Interviewer: A histidine sits in a loop at this site, beside a proline and near a helix rich in charged residues. What protein is this, and what faces it?

Designer: The target is the molybdopterin synthase catalytic subunit of Thermosulfidibacter takaii, and the binder is a nanobody. Every structure and every effect on binding discussed here is computed rather than measured.

Interviewer: The target sequence is: MITSVDRLIQEVTHSSDLDNLGMILIHKGIVRGKSRSGESIKALEVRCDPEKIEELEQQFSTHPGIEFVKVIVNTGKLQVGDEIMSIVVAGRFREDVIPTFQKLLELVKQNIEEKEIT

The starting nanobody, numbered sequentially rather than by an antibody scheme, is: QVQLQESGGGLVQPGGSLRLSCSASGSISSIDFLGWYRQALGKQRELVANINTDGETGYIDSVKGRFTISRDNAKNMVYLQMNSLKPEDTAVYFCNAYGLVSRDSIGVEDYWGQGTQVTVSS

Here is the predicted structure of the unmutated complex.
């Protein structure tokens, strides 16, 4: 259950001004089999408000040098190895894209509730 | 190392204006983005506006046309001119500086001010 990287890249290139597309960053959150404390994880329950996720997409699309932003969050009971989320940030230069990506990731994670089932 | 300090917050009636200032200690001329975020009571922090080293700006939709971000590198200052203020603009406003540690790295540096309260009420 992992979103296709090739499809995400196609969305970026079809939606972007190629004169301003020098970098694509893709983050995939995956359900680990071990918690941070080392306990075995059987599943992960994920919840989020889709409206808040969409608001973050729109907010970060306004950043200078950014051509494309997409946030996908998979909700419900996820198994080990399943995709939790995909975050795509694409734009002009690495100094536009990398800091923007890190800010977006922080805020997306604050809007996701995760409960590890051990 | 960069330290940021906001000023200019306060109480204002709807339709009014405020100008926020952010002074920096240390050089901000090489920081990729300077910006303003805000956090309303019980809400998460959200972007308001940012500006890069070339003076290019970005704004969230709810403040476009009402707010203007600017910077003065000679004075190490960033400003947020807020016009036509609405009650929903009530929040603590934070100055932020962020960017790559160097052109050859993927490390990010990120500095925050302490915040200044803006309250818009009749």
């Amino acid at each position: 259950m992992i979103t296709s990287v090739d499809r995400l890249i196609q969305e970026v290139t079809h939606s972007s001004d190629l004169d301003n597309l020098g970098m694509i960053l893709i983050h995939k959150g995956i359900v680990r089999g071990k918690s941070r404390s080392g306990e075995s994880i059987k599943a992960l329950e994920v919840r989020c408000d889709p409206e808040k996720i969409e608001e973050l997409e729109q907010q970060f699309s306004t950043h200078p040098g950014i051509e494309f932003v997409k946030v996908i969050v998979n909700t419900g009971k996820l198994q080990v190895g399943d995709e939790i989320m995909s975050i795509v940030v694409a734009g002009r230069f690495r100094e536009d894209v990398i800091p923007t990506f890190q800010k977006l990731l922080e805020l997306v994670k604050q809007n996701i509730e995760e409960k590890e089932i051990t | 190392q960069v330290q940021l300090q906001e000023s200019g917050g306060g109480l204002v009636q709807p339709g009014g204006s405020l100008r926020l200032s952010c002074s920096a200690s240390g050089s901000i001329s090489s920081i990729d983005f300077l910006g303003w975020y805000r956090q309303a009571l019980g809400k998460q922090r959200e972007l308001v506006a940012n500006i890069n080293t070339d003076g290019e700006t970005g704004y969230i939709d709810s403040v476009k046309g009402r707010f203007t971000i600017s910077r003065d590198n000679a004075k190490n200052m960033v400003y947020l001119q807020m016009n036509s203020l609405k009650p929903e603009d009530t929040a603590v406003y934070f100055c932020n500086a962020y960017g790559l540690v160097s052109r050859d790295s993927i490390g990010v540096e990120d500095y925050w001010g302490q915040g200044t309260q803006v309250t818009v009420s009749s």

How do they meet?

Designer: The binder's CDR1 and CDR2 reach the target's loop at His63 and Pro64, while CDR3 lies along the helix from Arg94 to Lys103. Each mutant is compared with the parent sequence, meaning the best design so far.

Interviewer: What about Gly99 to Trp with Leu100 to Trp, in the binder's CDR3?

Designer: That is a large predicted loss. In the parent sequence, Leu100 rests against the target's Arg94, Glu95, Ile98 and Pro99, while Gly99 only grazes Pro99. The mutant has no reliable pose. The bulky rings may crowd the helix, though neither can be blamed individually.

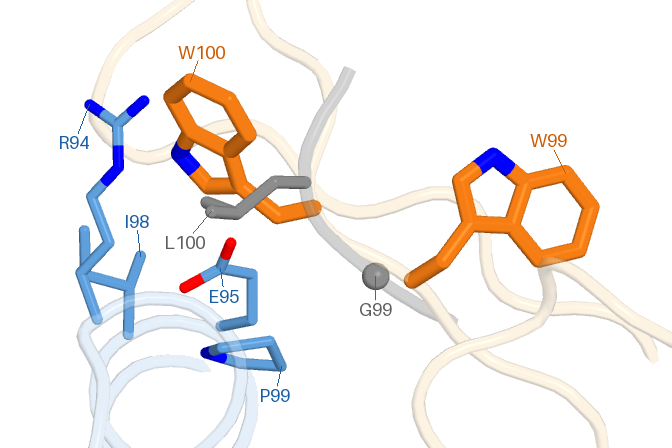
Gly99 to Trp and Leu100 to Trp near target Arg94, Glu95, Ile98 and Pro99, with old side chains gray, new ones orange and target residues blue. These views use one predicted model apiece and draw its polar contacts as dashes; the text counts only contacts that most of the models share.

Interviewer: And Ser105 to Thr, also in CDR3?

Designer: It is expected to hurt. Ser105 hydrogen-bonds through backbone to the target's Arg94, and the mutant cannot be placed with confidence. Threonine keeps a hydroxyl, so the extra bulk may be the difficulty.

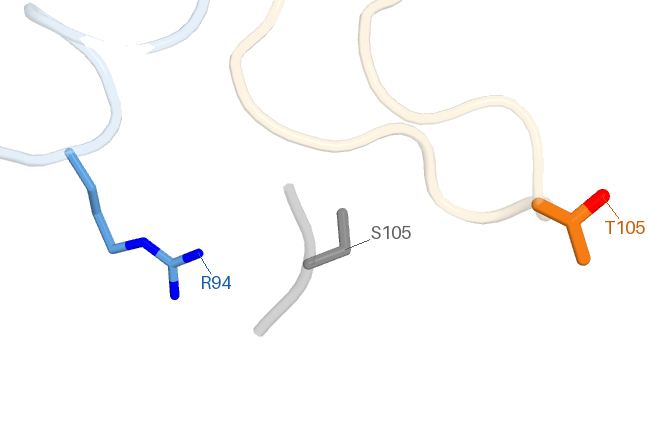
Ser105 to Thr, overlaid on the earlier pose, beside target Arg94.

Interviewer: What does Asn96 to Tyr do in that loop?

Designer: It makes a much poorer predicted binder. Asn96 hydrogen-bonds to the target's Lys103, and a long aromatic side chain probably cannot fit where the short amide does. No dependable pose emerges.

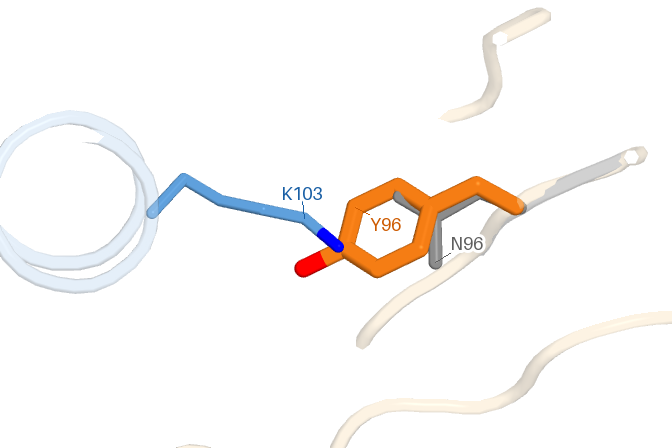
Asn96 to Tyr, overlaid on the earlier pose, beside target Lys103.

Interviewer: How about Ser105 to Val?

Designer: This is expected to be a weaker binder. Valine branches like threonine but has no hydroxyl. With the pose uncertain, the fate of the backbone bond to the target's Arg94 is unknown.

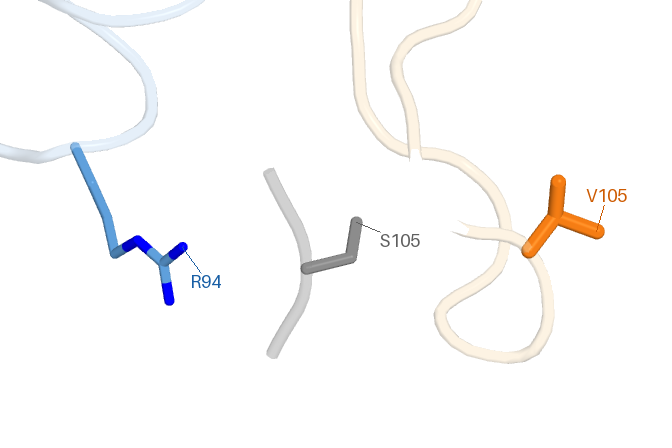
Ser105 to Val, overlaid on the earlier pose, beside target Arg94.

Interviewer: And Ser105 to His?

Designer: Another predicted loss, again without a trustworthy pose. Histidine lacks that early branch, so branching cannot be the whole explanation. All these replacements are larger than serine, suggesting that the loop needs a small residue near the target's Arg94.

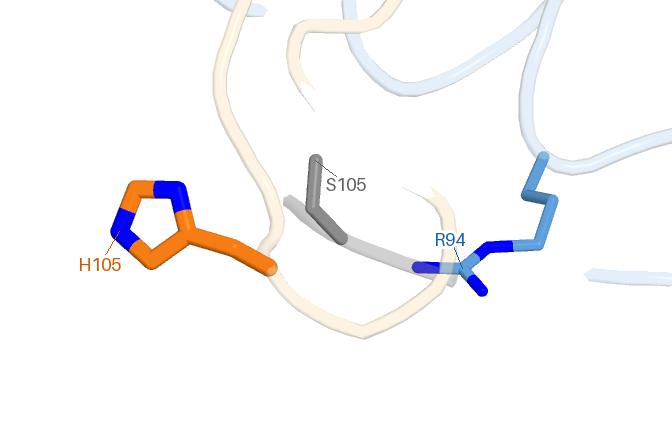
Ser105 to His, overlaid on the earlier pose, beside target Arg94.

Interviewer: In CDR1, what happens with Phe33 to Leu?

Designer: The mutant is a poorer predicted binder. Phe33 lies against the target's Pro64 and Asp96, spanning loop and helix. Leucine is hydrophobic too, but may lack the ring's reach and flat face. Its placement is unresolved.

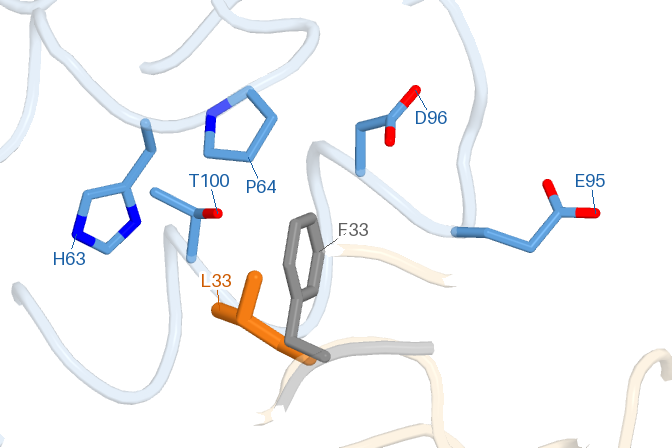
Phe33 to Leu near target His63, Pro64, Glu95 and Asp96.

Interviewer: What about Gly58 to Trp in CDR2?

Designer: It is expected to hurt badly. Gly58 just brushes the target's Thr62 and Pro64, and the mutant has no convincing pose. Sparse contact around a glycine need not mean there is room for a side chain.

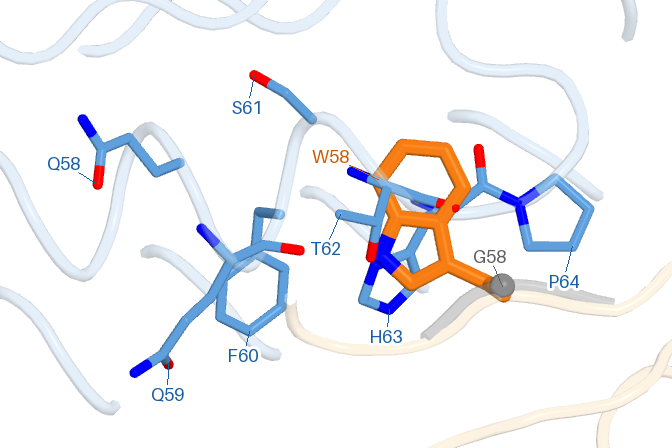
Gly58 to Trp, overlaid on the earlier pose, near target Thr62, His63 and Pro64.

Interviewer: And Ile106 to Leu in CDR3?

Designer: That is a predicted loss. Ile106 hardly meets the target's Arg94 and Ile98, and the mutant's pose is uncertain. The contacts do not explain this result.

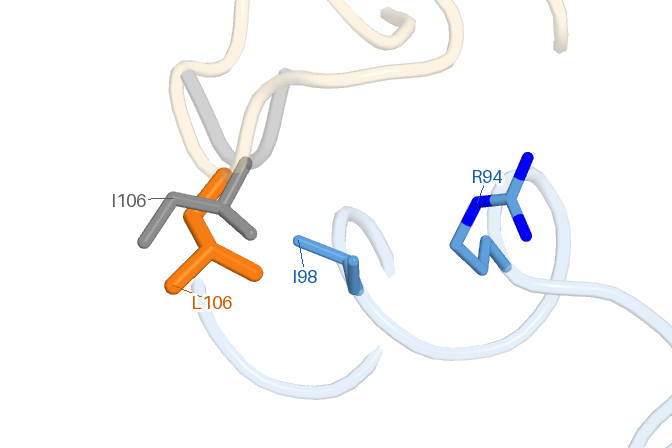
Ile106 to Leu near target Arg94 and Ile98.

Interviewer: What comes of Glu56 to Asn in CDR2?

Designer: A much weaker binder is expected. Glu56 leans on the target's Pro64 and forms a salt bridge with Arg92. Asparagine is shorter and neutral, so it cannot supply that charge pair, which may be why no reliable pose appears.

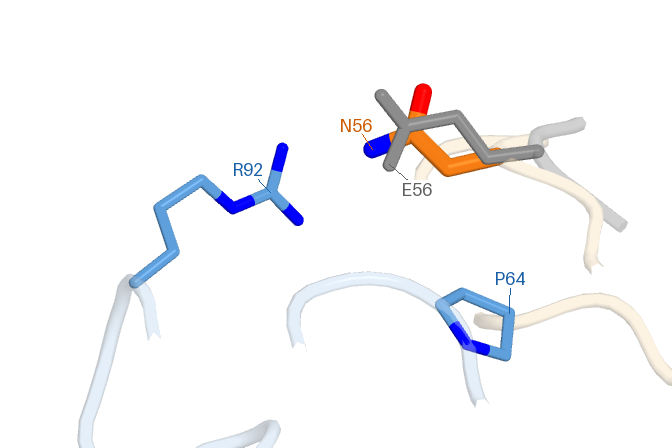
Glu56 to Asn near target Pro64 and Arg92.

Interviewer: Suppose Phe33 to Leu comes with Tyr98 to Asp, in CDR3?

Designer: The pair is expected to hurt. Besides the Phe33 ring, it removes Tyr98, which hydrogen-bonds to the target's His63 and covers Pro99 and Lys103. The pose is unresolved. Leu33 alone is already a predicted loss, so the aspartate's share is unclear.

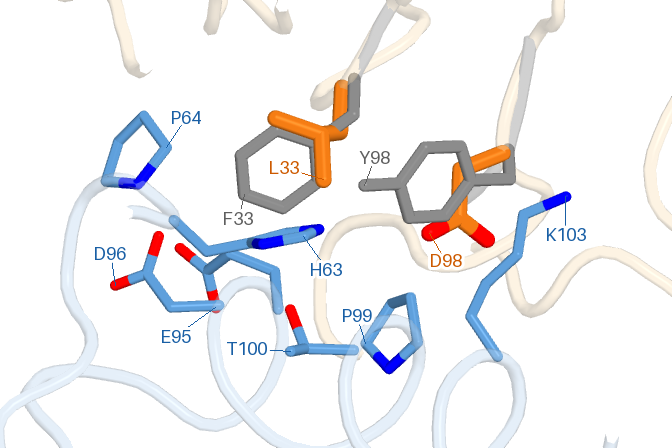
Phe33 to Leu and Tyr98 to Asp, overlaid on the earlier pose, near target His63, Pro64, Asp96, Pro99 and Lys103.

Interviewer: How does Asp32 to Asn fare in CDR1?

Designer: It is a large predicted gain, and becomes the parent sequence. Both side chains lie against the target's Glu95, so removing the negative charge probably relieves repulsion while preserving shape. Elsewhere, the binder's framework Leu47 gains packing and a backbone hydrogen bond with the target's Gln59. The binder's Tyr59 loses its backbone bond to Thr62, and its Arg103 loses a salt bridge to Glu95.

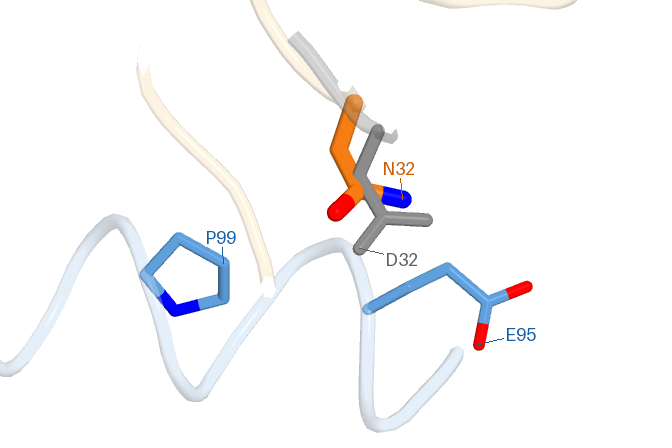
Asp32 to Asn near target Glu95 and Pro99.

Interviewer: And Asn50 to Asp in CDR2?

Designer: That gives a far poorer predicted binder, with no dependable pose. Asn50 touches the target's His63 and hydrogen-bonds to it. Aspartate has a similar shape, but its charge may be costly to bury there.

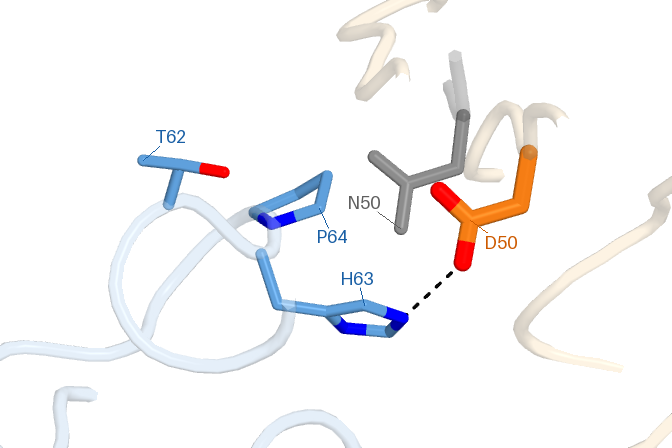
Asn50 to Asp near target Thr62, His63 and Pro64.

Interviewer: What about Phe33 to Tyr?

Designer: This is expected to help, and it is carried forward. In the current parent sequence, Phe33 contacts the target's His63, Pro64, Asp96 and Pro99. Tyrosine gives up Pro99, keeps the rest, and adds hydrogen bonds to the backbone of Pro64 and Asp96. Its hydroxyl plausibly helps secure the ring.

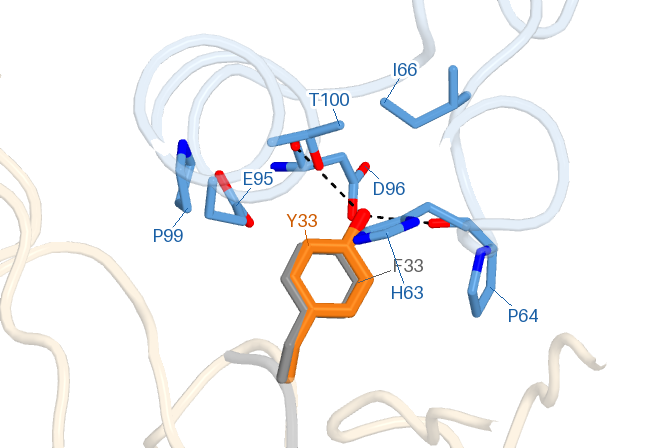
Phe33 to Tyr near target His63, Pro64, Asp96 and Pro99.

Interviewer: And Leu100 to Asp?

Designer: The predicted loss is large, and the mutant cannot be reliably positioned. Leu100 covers the target's Ile98 and Pro99 along with Arg94 and Glu95. Aspartate might seem to suit the arginine, but it probably sacrifices hydrophobic packing and brings negative charge near Glu95.

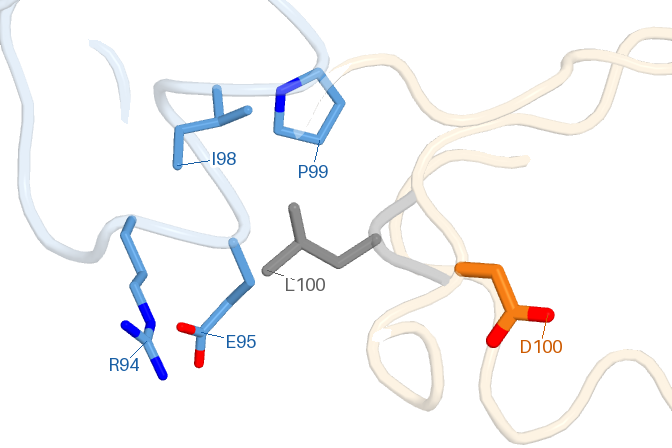
Leu100 to Asp near target Arg94, Glu95, Ile98 and Pro99.

Interviewer: What happens with Gly99 to Ser plus Asp110 to Thr, both in CDR3?

Designer: Together they are expected to weaken binding greatly. Ser99, like the glycine, only skims the target's Pro99. Thr110 escapes the aspartate's like charge with the target's Glu106, but forfeits its salt bridge to Lys103. The binder's Tyr98 also stops packing on that lysine, while its Asp54 gains a salt bridge to Arg92. Losing hold of Lys103 is a plausible cause, but the serine could contribute.

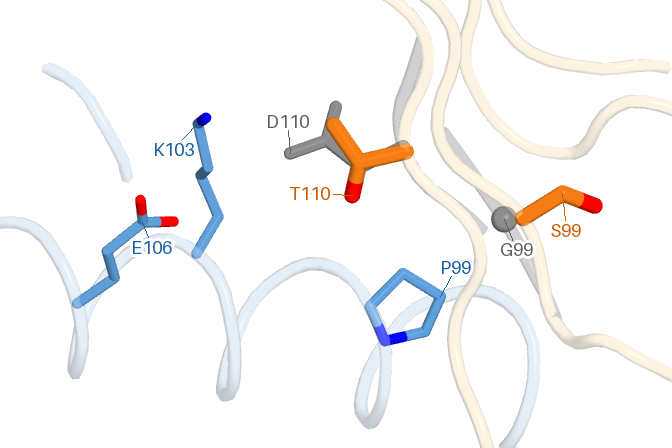
Asp110 to Thr and Gly99 to Ser near target Pro99, Lys103 and Glu106.

Interviewer: And Asn50 to Val together with Tyr98 to Leu?

Designer: This is a better predicted binder, and the new parent sequence. Both positions give up their hydrogen bonds to the target's His63, yet Val50 still rests on it, and Leu98 keeps contact with Pro99 and Lys103. The binder's Asp110 now packs against Lys103 too. Nonpolar contact seems sufficient here, although neither mutation can take the credit alone.

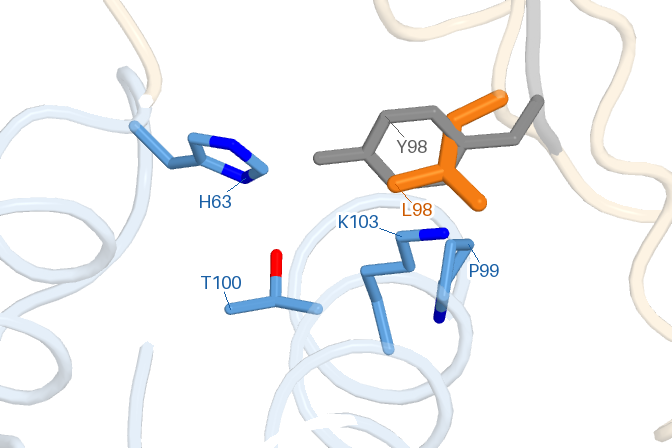
Tyr98 to Leu near target His63, Pro99, Thr100 and Lys103.

Interviewer: What does Tyr33 to Val do?

Designer: It is expected to be a far weaker binder. Tyr33 packs against the target's His63, Pro64 and Asp96 and bonds to the Pro64 backbone, whereas valine scarcely reaches His63. The binder's Leu47 picks up contact with His63, but Asp110 loses its packing on Lys103. Valine looks too short to span loop and helix.

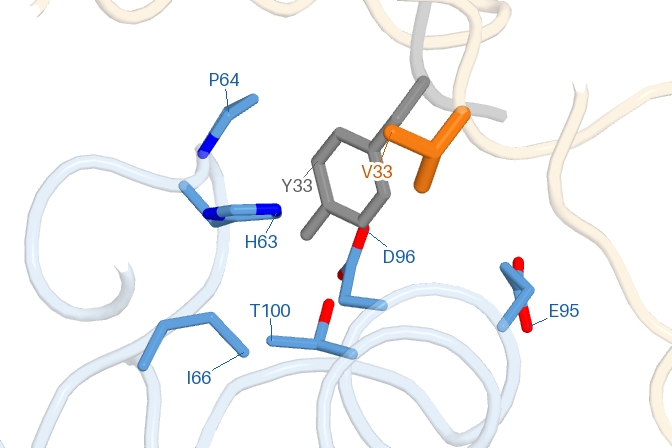
Tyr33 to Val near target His63, Pro64 and Asp96.

Interviewer: And Tyr33 to Phe?

Designer: Predicted binding is essentially unchanged, so tyrosine stays. The ring still meets the target's His63, Pro64 and Asp96, without the hydrogen bond. The binder's Val50 gains contact with Pro64, and Asp110 loses packing on Lys103. The ring seems to matter most, with the hydroxyl's benefit depending on the surrounding sequence.

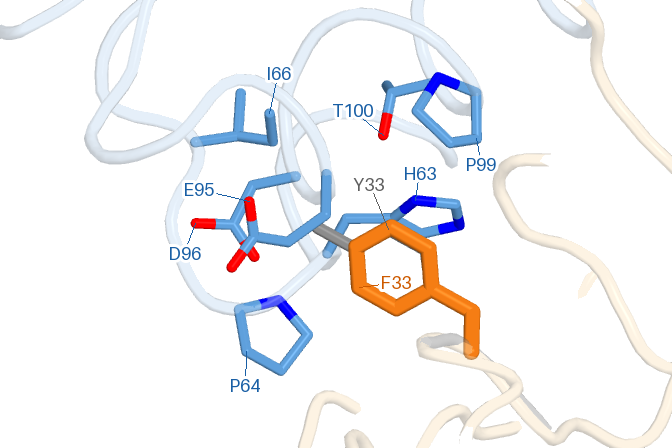
Tyr33 to Phe near target His63, Pro64, Asp96 and Pro99.

Interviewer: How about Tyr33 to Ile with Tyr59 to Thr, in CDR2?

Designer: The combination is a predicted loss. Ile33 keeps the target's His63 but loses Pro64, Asp96 and the hydrogen bond. The binder's position 59 only brushes Thr62 either way. Its framework Glu46 gains a hydrogen bond to the target's Gln59 and Leu47 meets His63, while Asp110 loses packing on Lys103. The missing ring fits the earlier pattern, though the threonine's effect is not isolated.

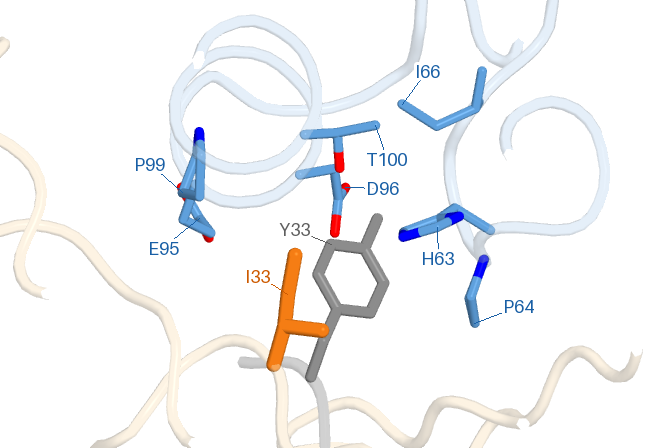
Tyr33 to Ile near target His63, Pro64 and Asp96.

Interviewer: Which design comes out best overall?

Designer: The one carrying Asp32 to Asn, Phe33 to Tyr, Asn50 to Val and Tyr98 to Leu. It is expected to bind far more strongly than the start, and its interface is confidently modelled. Its sequence is: QVQLQESGGGLVQPGGSLRLSCSASGSISSINYLGWYRQALGKQRELVAVINTDGETGYIDSVKGRFTISRDNAKNMVYLQMNSLKPEDTAVYFCNALGLVSRDSIGVEDYWGQGTQVTVSS

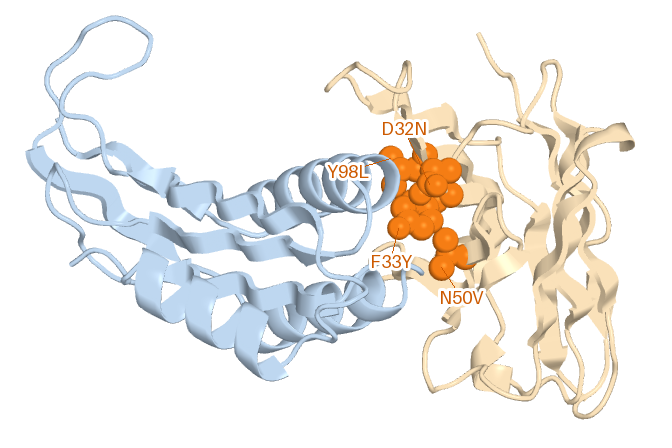
The whole final complex, with the target pale blue, the binder pale orange and side chains that differ from the start as orange spheres.

Interviewer: So what does this target want from a binder?

Designer: The predictions favor an aromatic ring at binder position 33, spanning the target's His63, Pro64 and Asp96, and a neutral asparagine at 32 beside Glu95. They favor the nonpolar pairing of Val50 against His63 and Leu98 against Pro99 and Lys103, with Leu100 and Val108 covering Ile98 and Pro99. The binder's Glu56 and Asp110 supply acidic partners for the target's Arg92 and Lys103, and its Arg103 and Ser105 make backbone bonds with Arg94.

On the binder, the predictions argue against aspartate at 32, 50 or 100, aliphatic replacements at 33, bulky rings at 58 or 96, and anything larger than serine at 105. They favor keeping Ile106, and leaving Gly99 alone is prudent, although its role is never isolated.